# Substitution effects in a minibinder against an Evansella aspartyl protease

The target is an aspartyl protease from Evansella, and the sequence used here may be a single domain of it. The site consists of strands and adjoining loops, together with the N-terminus of the chain.

Target sequence: MKSLRIDGGYLLTEMTVYINGQPLKLNRVLVDTCATHSKLSIQRLVENGITLSEASTMEVPYVMNASSLSVGPLKIIDFPLEVKKLQDANLDGVLGLDFLKKVGAKINLDAMTLSGSRVI

The starting design is a helical minibinder of 90 residues: QKYNPSAKEFHRAHDKYAPLFDKAMQILGRKGSIAQRDRLDKLFDRVIEAAGDKRMKSLLARFEYQLNNNPENAVSIIMRFAADAERILQ

A model of the two together, with the target as the first chain:
């Protein structure tokens, strides 16, 4: 179970991703049931010194593999993330249906929690 | 950052201790305050990152034992764990 918050009209949480053996902690991650694919802000990757592969930058969409993605006690290994400039520069990432379905997500807006049925 | 586990170390610690934190979060959701729940929520990743530390391992073992064997005092046990964990992570 992971706490959610609403800020600026966004349903937000935190996540940690391991990319190229390095942890990247993201504090403003949108939970978006209308997004097919989960995403990372290209700006936050660059600010954290994550090197973009030349081969990966030629693909559309540009995709990086997280060896681990965790949202509190929820976790997926070997998860693809689209890397792009997000429309809202204040967002660090987006958790889309690909993540939410895979963890069997339960969003409780009364308790403001995210839990999963497949990570127990 | 004081603790820098590998992806494998983080994954192993996460598998081991995520169920204990879920149990604690559920208890605070029923019997605790929002502030108590948020305090524990904010500690999860830092505790998992530090799970290789001898002091943190010992604290987690005591926390699990106490929570399983003294459920009538669960909220105080959880909040004592949070305070002790914060002290180690400081």
């Amino acid at each position: 179970m992971k706490s959610l918050r609403i800020d600026g009209g966004y349903l937000l949480t935190e996540m940690t991703v391991y990319i190229n053996g390095q942890p990247l902690k993201l504090n403003r991650v949108l939970v978006d049931t209308c997004a097919t694919h989960s995403k990372l802000s290209i700006q936050r990757l660059v600010e954290n010194g994550i090197t973009l592969s030349e081969a990966s930058t030629m693909e559309v969409p540009y995709v990086m593999n997280a060896s681990s993605l965790s949202v509190g006690p929820l976790k997926i290994i070997d998860f693809p993330l689209e890397v792009k400039k997000l429309q809202d520069a204040n967002l660090d990432g987006v958790l889309g249906l690909d993540f939410l379905k895979k963890v069997g997500a339960k969003i409780n807006l009364d308790a403001m929690t995210l839990s999963g049925s497949r990570v127990i | 950052q004081k603790y820098n586990p590998s992806a494998k170390e983080f994954h192993r610690a996460h598998d081991k201790y995520a169920p204990l934190f879920d149990k604690a979060m559920q208890i605070l959701g029923r019997k605790g305050s929002i502030a108590q729940r948020d305090r524990l929520d904010k500690l999860f990743d830092r505790v998992i990152e530090a799970a290789g530390d001898k002091r943190m391992k010992s604290l987690l073992a005591r926390f699990e034992y106490q929570l399983n064997n003294n459920p009538e005092n669960a909220v105080s046990i959880i909040m004592r764990f949070a305070a002790d964990a914060e002290r180690i992570l400081q």

All structures and binding effects described here are computed, and none is measured. Each variant is made from and compared with the template, meaning the best design so far. Substitutions always refer to the binder, and target residues are identified as such.

## Helices 1 and 2 and the binder's N-terminus

The H14→E + D22→V + E49→W variant is predicted to lose much of its affinity. In the template, H14 hydrogen-bonds to the backbone of target G72 and rests against target P73 and K75. D22 hydrogen-bonds to the backbone of target M1, and E49 forms a salt bridge with target K25. The variant cannot be placed reliably on the target, and the loss cannot be assigned to any one substitution.

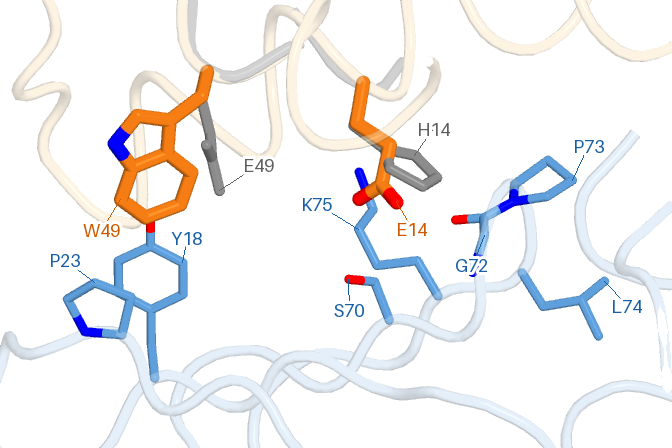
H14→E and E49→W overlaid on the template's pose near target Y18, G72, P73 and K75, with old side chains gray, new ones orange and target residues blue. Only one of the repeated predictions is pictured each time, with dashes for its possible hydrogen bonds; the text goes by what most predictions agree on, which may be fewer bonds.

Q1→W leaves the design an about equally good binder in the prediction. Q1 only grazes target K25, and the tryptophan finds no lasting contact, so its large ring apparently adds nothing to the interface. The starting design remains the template.

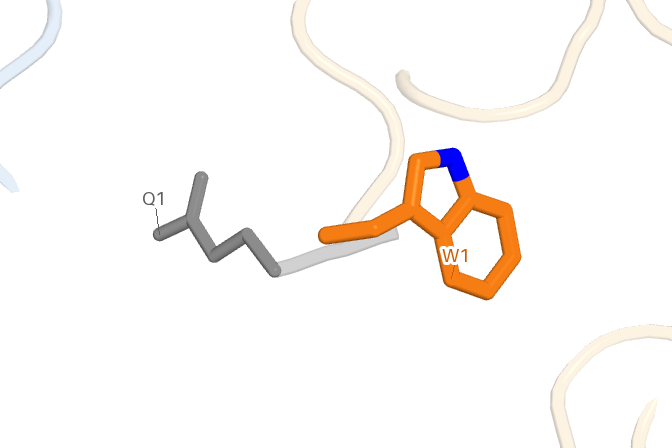
Q1→W, with the template overlaid on the variant's pose and no target residue close enough to draw.

For P5→L + H14→Q + E49→H, the predicted outcome is a large loss of affinity. P5 only brushes target Y18, but the variant also replaces H14, with its bond to target G72, and the E49 charge that pairs with target K25. No dependable binding geometry emerges. Positions 14 and 49 again change together, so their contributions remain unresolved.

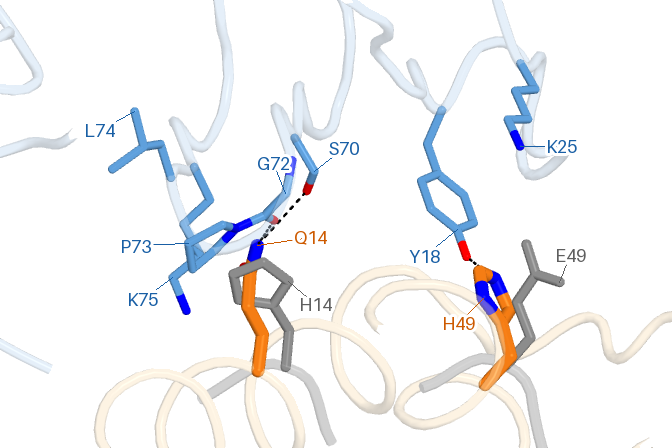
H14→Q and E49→H beside target K25, G72, P73 and K75.

In silico, the affinity of the D41→L variant falls far below that of the template. D41, on helix 2, forms a salt bridge with target K2 and hydrogen-bonds to the backbone and side chain of target S3. Leucine has a similar shape but a side chain capable of neither interaction, and its binding mode is uncertain. These polar contacts probably outweigh any repulsion between D41 and nearby target E14.

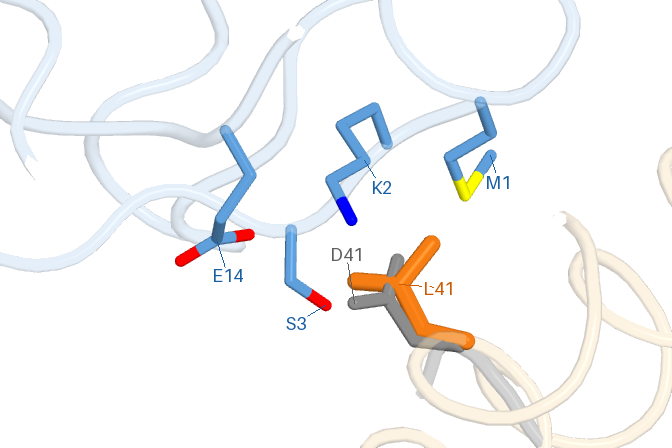
D41→L overlaid on the template's pose near target M1, K2, S3 and E14.

## The strands bearing target K75 and K25

The H11→D variant is predicted to gain affinity. H11, on helix 1, lies against target K75 and hydrogen-bonds to it. Aspartate keeps the backbone hydrogen bond, forms a salt bridge with that lysine and adds a hydrogen bond to target S68. A short carboxylate plausibly suits this pairing of a cation and a hydroxyl better than a mostly neutral histidine does. This variant becomes the template.

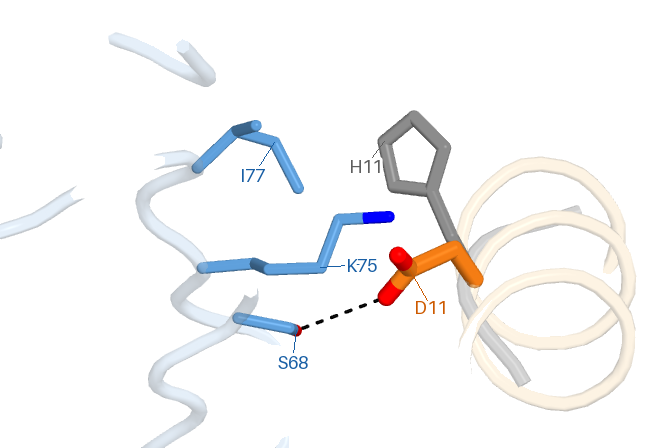
H11→D beside target S68, K75 and I77.

E49→Y makes the design a weaker binder in the model. The salt bridge to target K25 gives way to contact between the tyrosine and target P23. Elsewhere, D11 settles against target K75 and R37 gains a hydrogen bond to target S3. The new contacts apparently do not repay the lost charge pair in this setting, and the substitution is dropped.

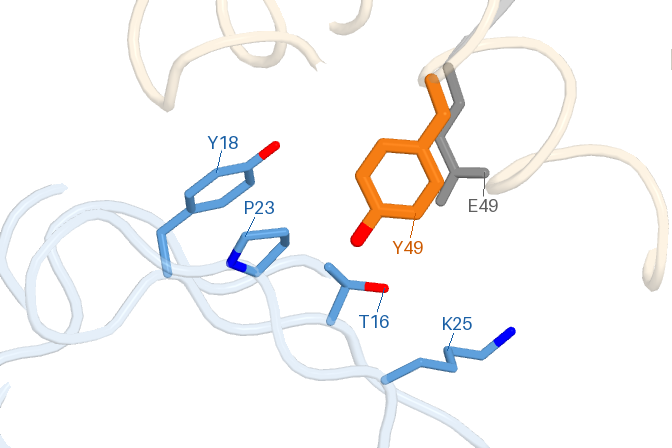
E49→Y beside target T16, Y18, P23 and K25.

For S6→V + A7→M + D15→W, the prediction is a steep loss of affinity. In the template, S6 skims target Y18, A7 sits against that ring, and D15 forms a salt bridge with target K75. Crowding at the tyrosine and removal of the charge are both possible causes, but the variant yields no trustworthy complex to distinguish them.

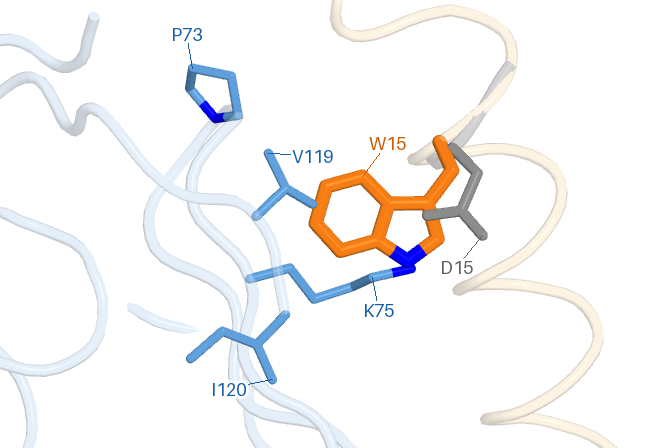
D15→W overlaid on the template's pose near target P73, K75, V119 and I120.

The computed affinity of the Q36→E + D45→E + R87→K variant declines relative to the template. Positions 36 and 87 have no persistent target contact before or after. D45 lightly touches target T16 and G72, whereas the longer E45 hydrogen-bonds to target T16 and lies against target K25. These added contacts do not explain the decline.

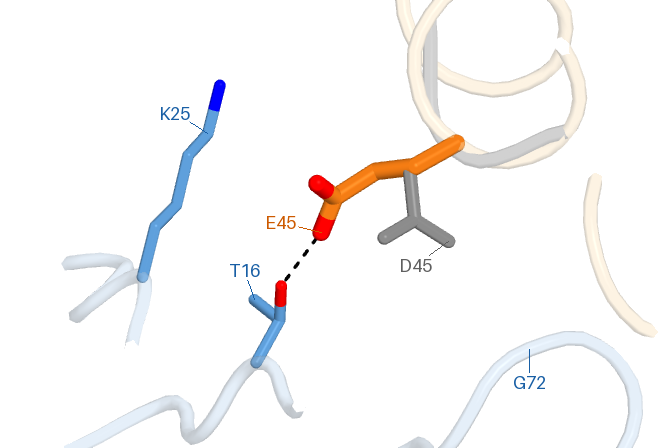
D45→E beside target T16, K25 and G72.

## The target's N-terminus and the A111 loop

The R37→Y variant is predicted to lose affinity by a wide margin. R37, on helix 2, hydrogen-bonds to the backbone of target A111, while tyrosine lies against target M1 instead. Binder Q26 also comes into contact with target M1, and binder D38 loses a hydrogen bond to target S3. The reach and charge of arginine may supply something that a rigid, neutral ring cannot.

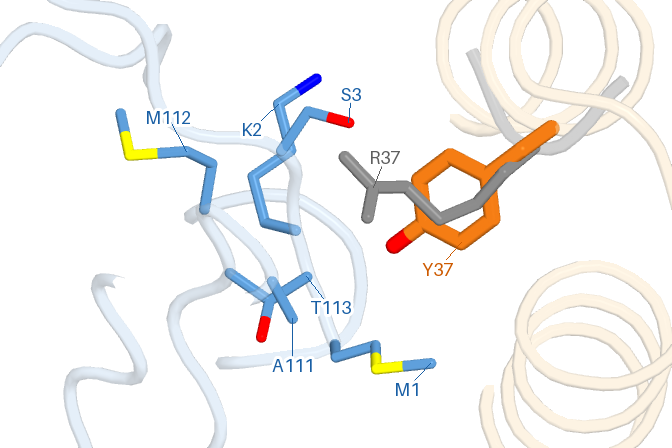
R37→Y beside target M1, S3 and A111.

D41→S leaves a much weaker predicted binder. Serine still touches and hydrogen-bonds to target S3, but the salt bridge and packing with target K2 disappear. Together with the leucine result, this suggests that polarity alone is insufficient here and that the charge pair matters.

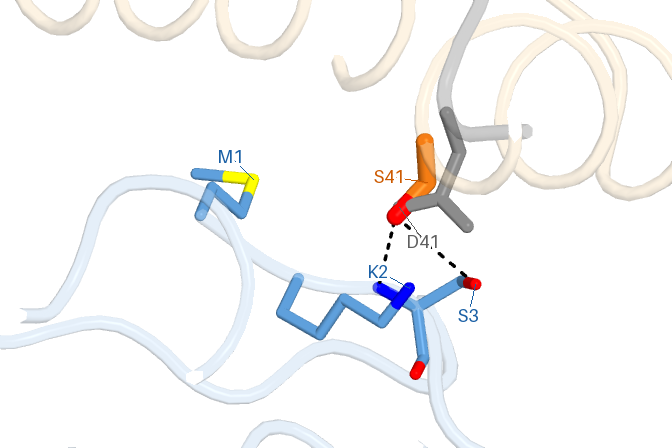
D41→S beside target M1, K2 and S3.

For G29→L, the predicted outcome is a gain of affinity. Glycine at this helix 1 position makes no stable contact, whereas leucine reaches target M1. Alongside this, Q26 meets target M1, and a hydrogen bond to target S3 is gained by D41 and lost by D38. Nonpolar packing against the methionine is a likely benefit, and leucine also favors a helix more than glycine does. The template now carries D11 and L29.

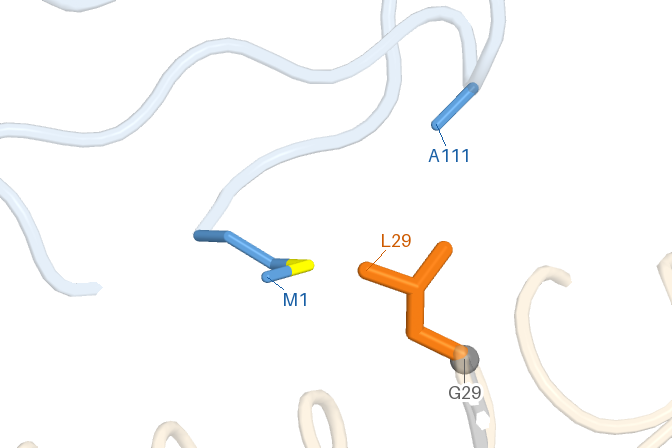
G29→L beside target M1 and A111.

## The target's P73 loop and the interface rim

In silico, the affinity of the A18→W variant drops far below that of the template. A18, on helix 1, sits directly against target P73. With tryptophan, the binder has no well-defined position on the target, probably because a space that fits a methyl group cannot take an indole ring.

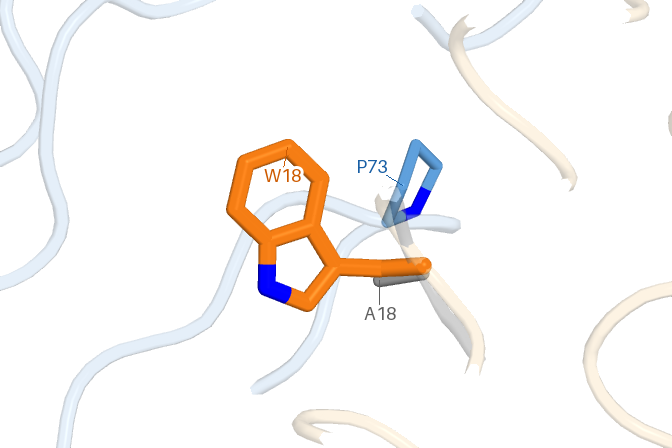
A18→W overlaid on the template's pose near target P73.

The P5→I variant is predicted to keep roughly the same affinity. Both residues make a backbone hydrogen bond with target Y18, an interaction that need not depend on the side chain. The template retains proline.

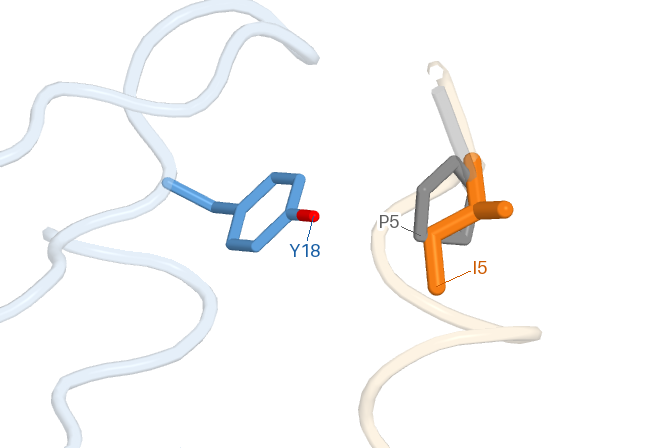
P5→I beside target Y18.

Q36→E leaves the modelled binder about as good as before and is not carried forward. Neither side chain engages the target consistently. This points to D45→E, R87→K or the combination as the source of the earlier decline with Q36→E + D45→E + R87→K, although the template has since changed.

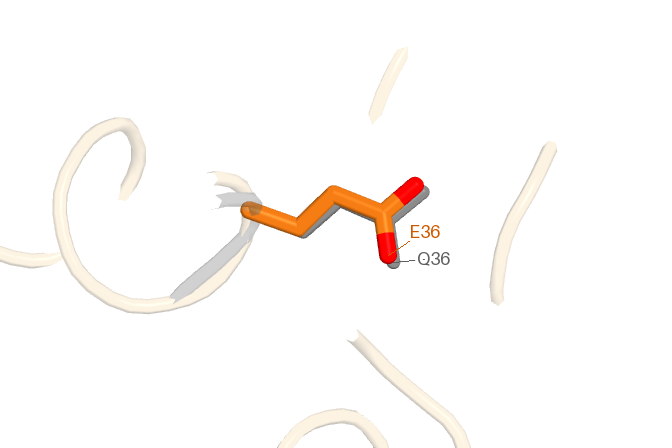
Q36→E, with no target residue close enough to draw.

## The binding faces of helices 1 and 2

For F10→W + D11→Q + L29→V, the predicted outcome is a loss of affinity. W10 keeps the contact of F10 with target Y18 and extends to target S70 and K75, and V29 still meets target M1. Q11, however, only grazes target K75 and I77, giving up the salt bridge and hydrogen bonds of D11. That is a plausible cause, though no variant isolates it.

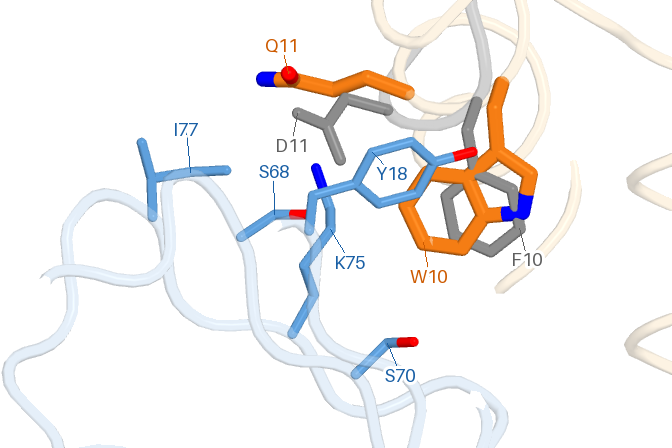
F10→W and D11→Q beside target Y18, S68, S70, K75 and I77.

The computed affinity of the A7→E + D41→N + F44→H variant declines sharply relative to the template. It puts a charge where A7 meets target Y18, neutralizes the partner of target K2, and brings a more polar ring to the spot where F44 covers target G72 and P73. No reliable complex is obtained, and any of these substitutions could contribute.

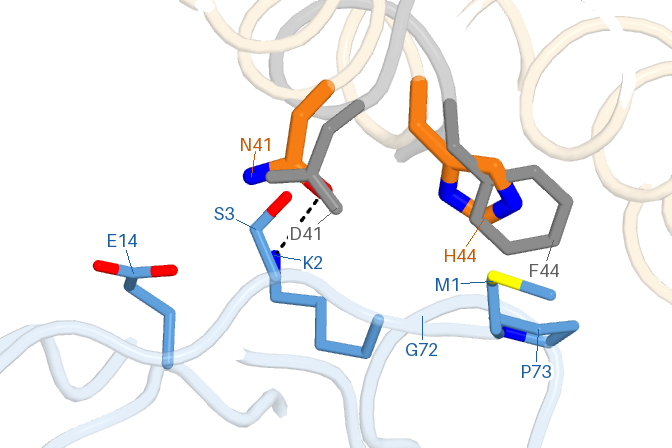
D41→N and F44→H beside target K2, S3, E14, G72 and P73.

The D11→E + H14→Y + D15→W variant is expected to lose a great deal of affinity. Each original residue contacts target K75, the aspartates through salt bridges and the histidine through packing. Glutamate keeps its charge, but the larger aromatics may crowd the lysine, and W15 cannot form a salt bridge. The variant's placement is too uncertain to confirm this.

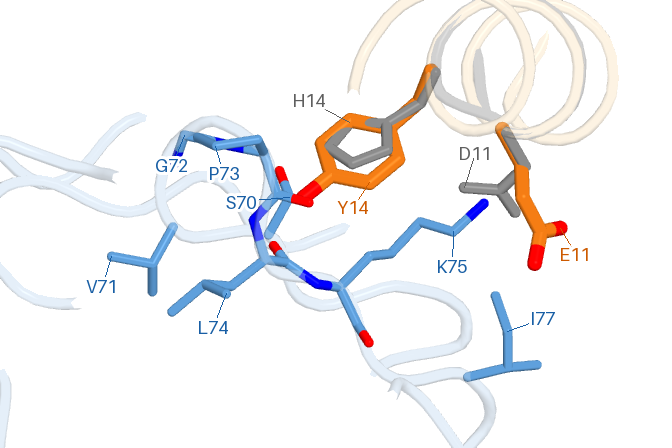
H14→Y and D11→E overlaid on the template's pose near target G72, P73, K75 and I77.

R37→L makes the design a far weaker binder in the prediction, with no clear bound arrangement. In this template R37 has only marginal contact with target A111, so the contacts do not account for the size of the loss. Since tyrosine also fares poorly, the position may need a long, positively charged side chain.

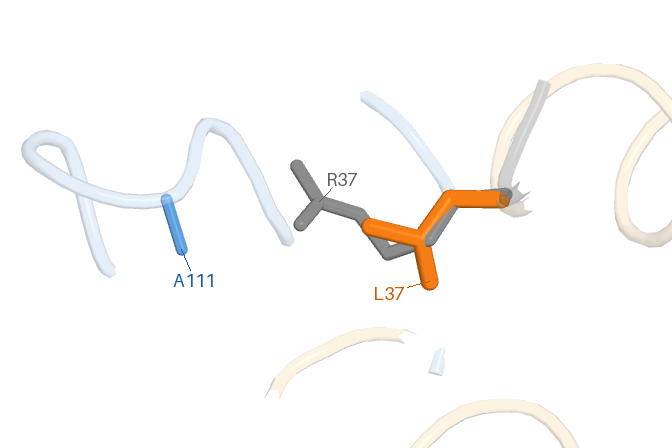
R37→L overlaid on the template's pose near target A111.

For D22→E + E49→F + S76→A, the predicted outcome is a gain of affinity. E22 keeps the hydrogen bond to the backbone of target M1 but lacks the contact of D22 with target P73. F49 trades the salt bridge with target K25 for packing against target T16 and P23. Position 76, on helix 4, stays out of the interface. In addition, F10 reaches target S70 and D45 hydrogen-bonds to target T16.

Phenylalanine may fit this patch better than the more polar tyrosine tried earlier, but none of the substitutions is tested alone, so the gain belongs to the set. All are carried forward.

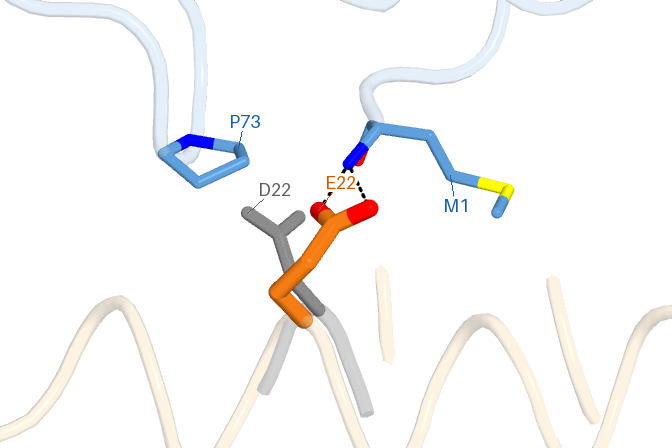
D22→E beside target M1 and P73.

## The complete interface

The best design carries H11→D + D22→E + G29→L + E49→F + S76→A. It is predicted to bind far better than the starting design, and its interface is modelled with confidence.

Final sequence: QKYNPSAKEFDRAHDKYAPLFEKAMQILLRKGSIAQRDRLDKLFDRVIFAAGDKRMKSLLARFEYQLNNNPENAVAIIMRFAADAERILQ

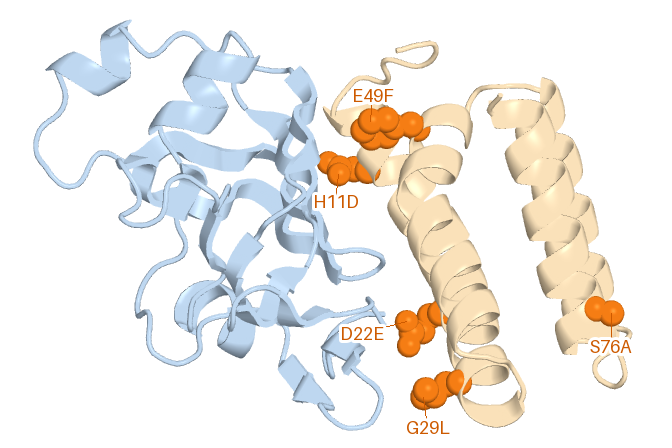
The final complex, with the target pale blue, the binder pale orange and side chains that differ from the start as orange spheres.

The predictions favor acidic side chains facing the target's K75 and K2. Aspartate at binder position 11 pairs with target K75 and bonds to target S68, with D15 joining it at the lysine. Aspartate at position 41 engages target K2 and S3, and arginine is preferred at position 37, near the backbone of target A111.

Nonpolar contacts are favored where their size fits: leucine at position 29 joins M25 against target M1, and a small residue at position 18 lies against target P73. The final model also places A7 and F10 on target Y18, H14 and F44 on target G72 and P73, E22 at the backbone of target M1, and F49 on target T16 and P23. Support for those choices comes only from contacts and combined substitutions.

The predictions disfavor removing the charge at position 41, replacing R37 with leucine or tyrosine, adding bulk at position 18 and introducing tyrosine alone at position 49. Every combination that replaces H14 or D15 also fares poorly. The single substitutions at peripheral positions 1, 5 and 36 offer no predicted benefit.